A binder for small, acid-soluble spore protein I, from Bacilli, has two kinds of chemistry to satisfy at once. The site on this target is mostly helical, with hydrophobic side chains lying beside a stretch rich in acidic ones. The greasy surface gains from being shielded from water, while the charged groups need either water or a suitable partner.

The target sequence is: MNFQIRQAITSNVQGDSAAEFRDTVEDAIERGDEHLLPGLGVFLEKWWNTSSPDEQQQFTEKLSKAFQN

The starting design, a minibinder of 79 residues, is: NVPETRLYIDVVIFILADLARKYRVAARRLRETSDGGEARRLRRRLRTLKRNYEENARILRLLKEELAREIAEERRRNQ

Computed backbone of the complex, before any changes:
Amino acid sequence: MNFQIRQAITSNVQGDSAAEFRDTVEDAIERGDEHLLPGLGVFLEKWWNTSSPDEQQQFTEKLSKAFQN
Amino acid sequence: NVPETRLYIDVVIFILADLARKYRVAARRLRETSDGGEARRLRRRLRTLKRNYEENARILRLLKEELAREIAEERRRNQ
């Protein structure tokens, strides 16, 4: 089977509002199910590729801090 | 191969969970609305969500069958 992860996620979220994306992300995190992590990864990739260098820098700084301790 | 097929299964599970949640939200809103225009839009959305859920459920079944074949192939090579 020729399954395409990026296209499958894109089709599922086509036209979703910011509020719907928040609901999707929060639900996936609250479930705590590792099977849902790859889908969140596609969201991160899309965000990264459409963000400015400043936004990317701020995000990586937050990640670095979040994984301290 | 087995690791890739497991990954694809995970992505489809993510999509199914999201569709089920969206369906529950739209269904609740349809029960609560008294606006005929909104009700018609919600019924269309529920039909679309159900169709998309059924399509992805079919994909999940196909991927699980593929995974089973790949596992059997690995066991045959290891004998």

Every structure and every effect described here comes from computational prediction, and none is measured. In the starting model, the binder's first helix lies along the site, and its second helix reaches the target's E20 and N-terminal residues. Each trial edits the best design so far, the incumbent, and is compared with it.

The first trial, A17→V, is predicted to strengthen binding. This alanine in the binder's first helix only grazes the target's R31, whereas valine rests against both R31 and L36. Its two extra methyl groups probably fill space beside the leucine and the nonpolar stem of the arginine. The binder's K22 loses a hydrogen bond to the backbone of target N12, but the variant still becomes the incumbent.

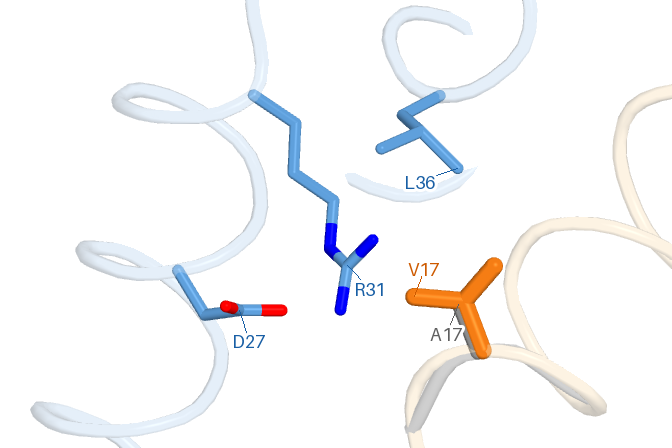
A17→V, with the old side chain in gray, the new one in orange, and target residues D27, R31 and L36 in blue. In every panel, a dashed line is a polar contact in that particular model; only those that persist from model to model count as bonds in the text.

With V12→L, predicted affinity stays about the same. Valine, on the first helix, touches the target's F3, while leucine finds no lasting contact despite its greater length. That contact seems to be dispensable here, and the incumbent keeps its valine.

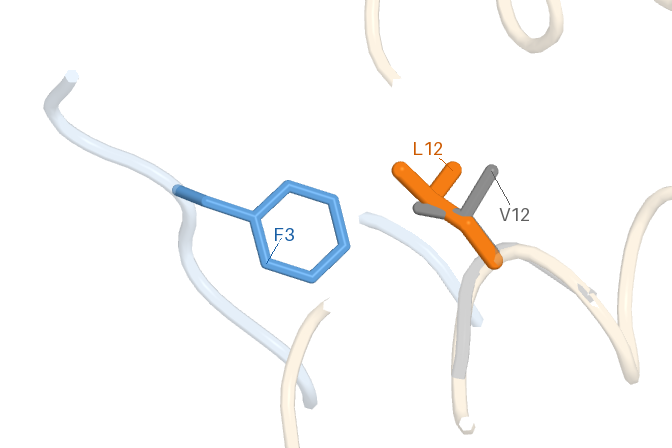
V12→L beside target F3.

Next comes R6→E + Y8→H, and computed binding goes up. Both positions are early in the first helix. Position 6 has no steady contact with the target in either form, and histidine at position 8 lies against target F3 and I5 just as tyrosine does. The contacts do not explain the gain, and neither edit can be credited alone. Both are carried forward.

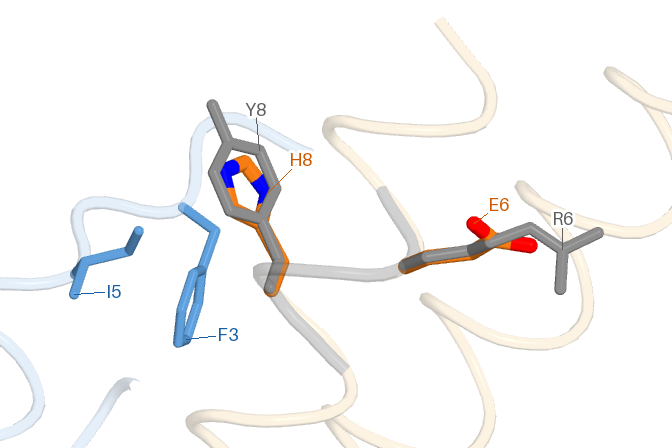
Y8→H and R6→E, shown with target F3 and I5.

The combination V25→K + K64→E + E74→D is predicted to be tolerated, with no clear gain. On the first helix, V25 makes no stable contact, but the longer, positively charged lysine forms a salt bridge with target D23. Positions 64 and 74, on the second helix, do not engage the target before or after. The incumbent stays as it is.

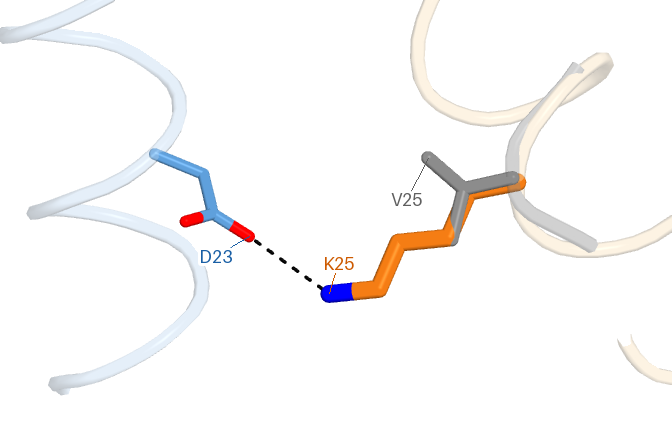
V25→K near target D23.

For K22→Y + R45→E + L62→A, predicted affinity decreases sharply. In the incumbent, the binder's K22 and R45 form salt bridges with target D16 and E20 respectively, and its L62 leans on target M1. The variant cannot be placed on the target with confidence, so its contacts are unknown. Removing one positive charge, reversing another near an acidic surface and shortening a hydrophobic side chain could each contribute. None of the edits is kept.

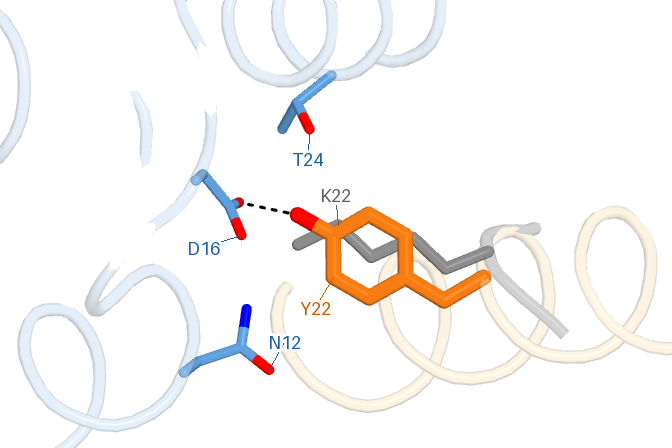
K22→Y with target N12, D16 and T24.

On its own, E74→D leaves computed binding essentially unchanged. The edit preserves the negative charge and removes one methylene group near the far end of the second helix, where neither residue holds a contact with the target. It is set aside.

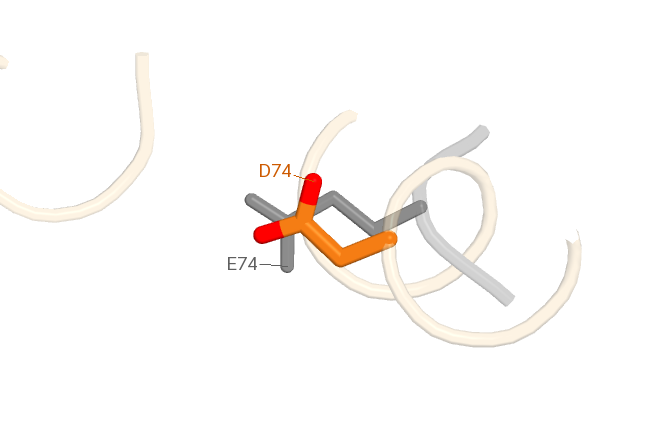
E74→D, with no target residue near enough to be drawn.

Tried alone, V25→K is also predicted to be neutral. Lysine again pairs with target D23, where valine has no partner. A salt bridge can add little because both charges give up some hydration and the lysine gives up flexibility, which may be the case here. The incumbent is unchanged.

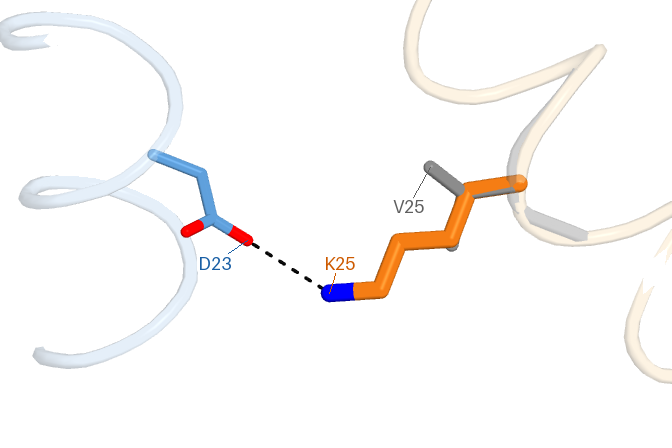
V25→K and the target's D23.

R45→K is predicted to be tolerated, without improving on the incumbent. From the second helix, lysine makes the same salt bridge to target E20 as arginine. This suggests that the pairing does not depend on arginine's broad guanidinium group, and that either positive side chain can serve. Arginine stays.

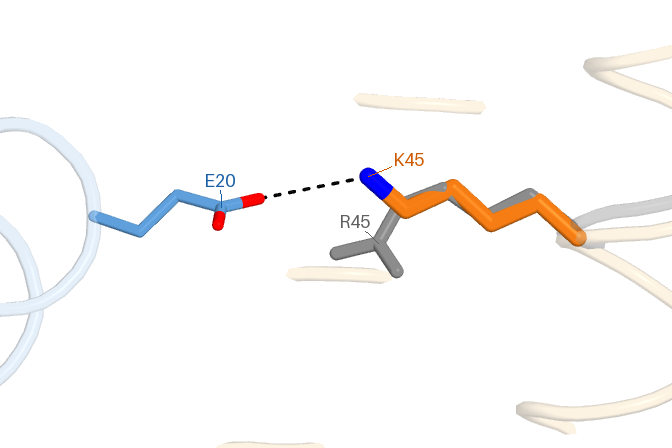
R45→K next to target E20.

The pair V12→I + K22→R is predicted to weaken binding. Isoleucine gives up valine's contact with target F3 and merely brushes target A8. Arginine retains the salt bridge to target D16 and adds a hydrogen bond to target T24. Elsewhere, the binder's V11 also loses F3, and its D18 no longer sits close to the like-charged D16. The polar changes look helpful, so poorer coverage of F3 may outweigh them, though the two edits cannot be separated. Both are dropped.

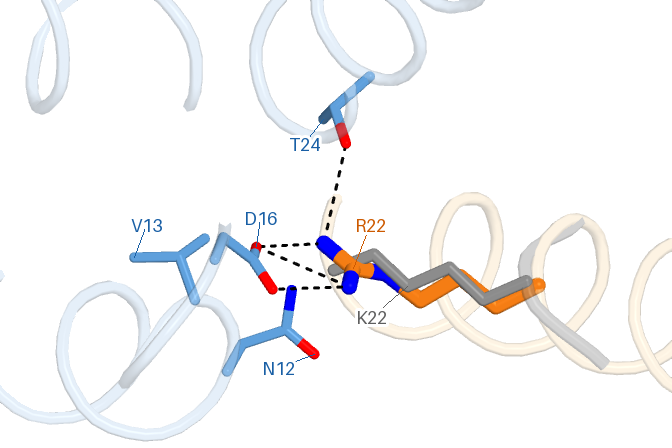
K22→R among target N12, V13, D16 and T24.

With I15→T, computed binding goes down steeply. Isoleucine, in the middle of the first helix, fits against the target's A8, I9 and N12. Threonine reaches only N12, and the binder's L62 also parts from target M1. A smaller side chain bearing a hydroxyl is probably a poor match for the hydrocarbon surface of A8 and I9. The incumbent retains I15.

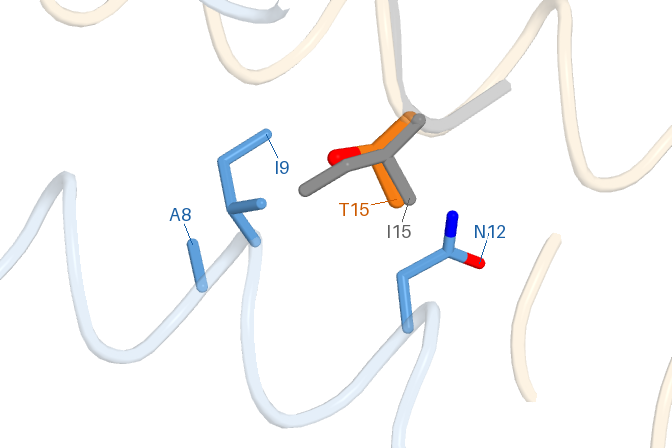
I15→T facing target A8, I9 and N12.

L7→F is predicted to be damaging. Near the start of the first helix, phenylalanine touches the same target residues as leucine, I5 and P38, so the differences lie among its neighbors. The binder's H8, V11 and V12 all lose target F3, while its I13 gains a contact with target H35. The bulky ring may shift how the helix sits against the target's N-terminal loop. Leucine is kept.

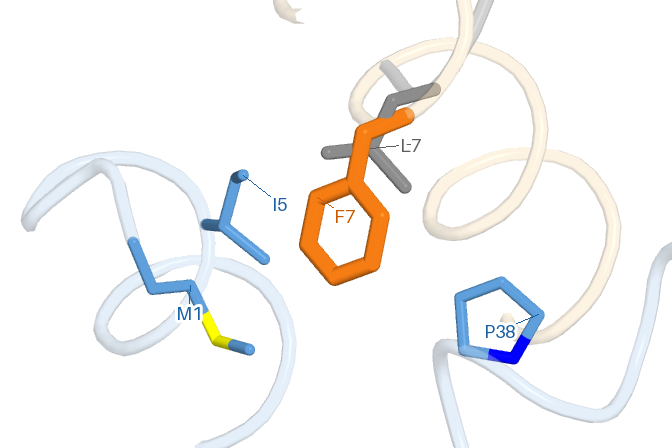
L7→F with target M1, I5 and P38.

For E4→R + V25→K + E74→D, predicted affinity increases. Lysine 25 forms its salt bridge with target D23, while positions 4 and 74 have no persistent target contact before or after. V25→K and E74→D are each neutral alone, which makes E4→R a tempting explanation, perhaps through a more positive overall charge facing an acidic target. But it is never tested alone, and the edits may depend on one another. All three enter the incumbent.

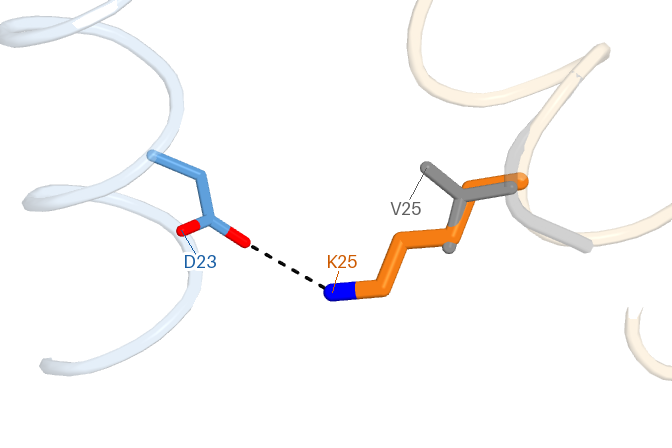
V25→K shown against target D23.

D10→P is predicted to weaken binding greatly. The aspartate, in the first helix, hydrogen bonds to target H35 and nestles against both H35 and P38. Proline keeps the packing but loses the hydrogen bond, and a new contact between binder I13 and target H35 does not make up the difference. Proline also lacks the backbone NH that helices rely on, so distortion of the helix may add to the cost. The edit is discarded.

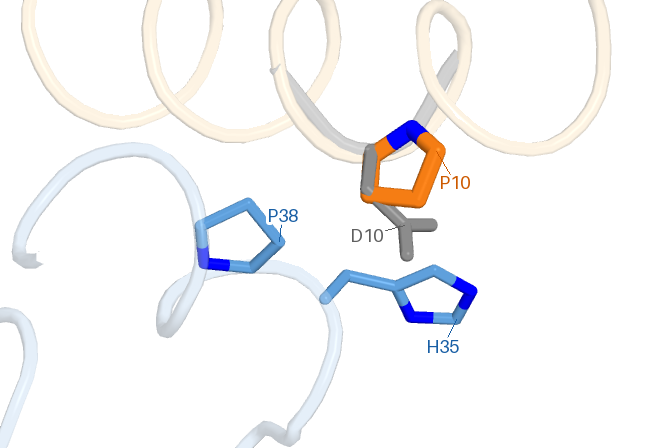
D10→P beside target H35 and P38.

After D10→S + D18→S + E66→L, computed binding goes down by a wide margin. Serine 10 still touches target H35 and P38 but has no hydrogen bond to H35. Serine 18 keeps the hydrogen bond to target N12 and loses both the bond and the packing with target T24, although it also removes a negative charge near target D16. On the second helix, leucine 66 loses glutamate's faint contact with target M1.

The effects spread: binder I15 loses target I9, and binder I59 loses target M1 and F3, while the binder's I13, R21 and K22 pick up contacts. Both replacements at position 10 lose the bond to H35 and fare badly, which hints that it matters, but this trial cannot assign blame to one edit. The incumbent stands.

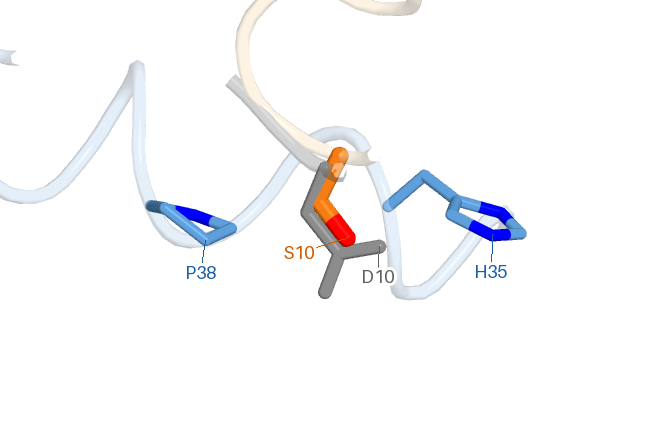
D10→S with target H35 and P38.

L19→Y + R21→K is predicted to be severely damaging. Both positions are on the first helix, and residue 19 only skims target N12 in either form. Arginine 21 lies across target D23 and D27 and hydrogen bonds to target T24. Lysine keeps the D27 and T24 contacts and meets D23 through a salt bridge. The binder's D18 and K22 gain contacts with N12, while its L63 loses target M1. These modest shifts do not readily explain so large a drop. Neither edit is retained.

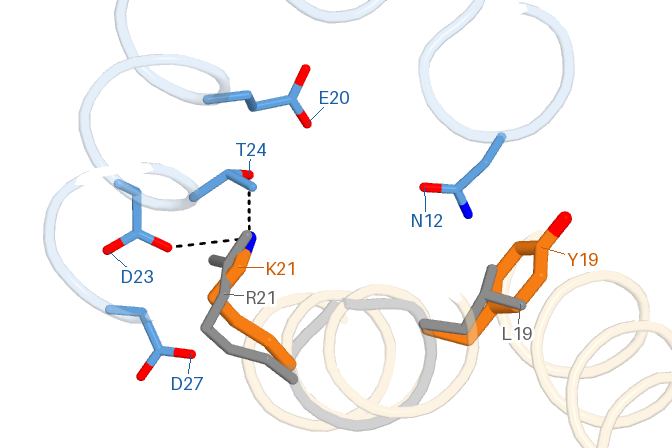
R21→K and L19→Y, with target N12, E20, D23, T24 and D27.

With R45→A + L63→A, predicted affinity decreases substantially. Both edits shorten side chains on the second helix, removing the salt bridge from position 45 to target E20 and the contact from position 63 to target M1. The binder's I59 and L62 also let go of M1, and I59 loses target F3. The first helix gains contacts through I13 and K22, but the second appears to disengage. Either edit or both could be responsible, and the incumbent remains.

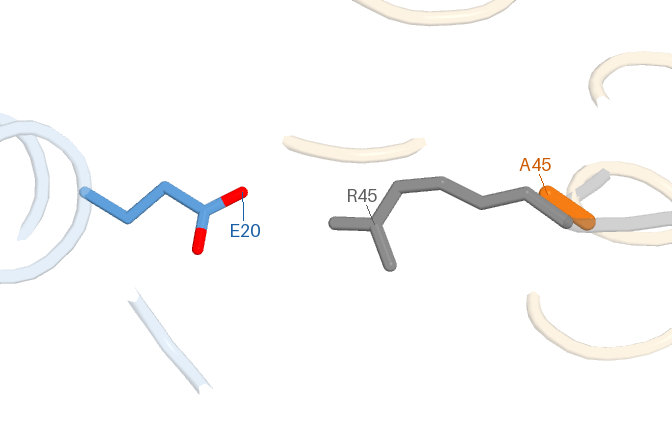
R45→A near target E20.

The best design overall comes from the twelfth trial and carries E4→R + R6→E + Y8→H + A17→V + V25→K + E74→D. Its predicted binding is far stronger than that of the starting design, and its interface is modelled with confidence.

Its sequence is: NVPRTELHIDVVIFILVDLARKYRKAARRLRETSDGGEARRLRRRLRTLKRNYEENARILRLLKEELAREIAEDRRRNQ

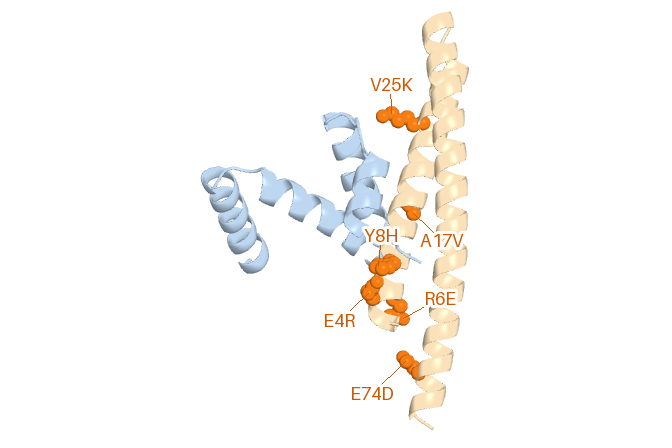
The whole final complex, with the target in pale blue, the binder in pale orange and the side chains that differ from the start as orange spheres.

Against this target, the predictions favor a helix with a closely fitted hydrophobic face. The binder's L7, V11, F14 and I15 cover the surface around target I5, A8, I9 and P38, with F14, which is never edited, also reaching target L36, L40 and F43. Size and shape matter at each position: valine is preferred to alanine at 17, leucine to phenylalanine at 7, and isoleucine strongly to threonine at 15. Histidine fits at 8, and position 12 accepts valine or leucine. On the second helix, the favored design keeps the large aliphatic residues I59, L62 and L63 against the target's N-terminal loop.

Around that face, the predictions favor keeping the binder's D10 bonded to target H35, its D18 to target N12 and T24, and its R21 across target D23 and D27. They also favor positive side chains at 22 and 45, opposite target D16 and E20, with lysine or arginine serving at 45. Much of this polar evidence comes from combined edits, and an extra salt bridge from position 25 brings no predicted gain alone. The changes to avoid are proline at 10, a small polar residue at 15, and combinations that strip away these polar partners or loosen the binder's hold on the target's M1 and F3.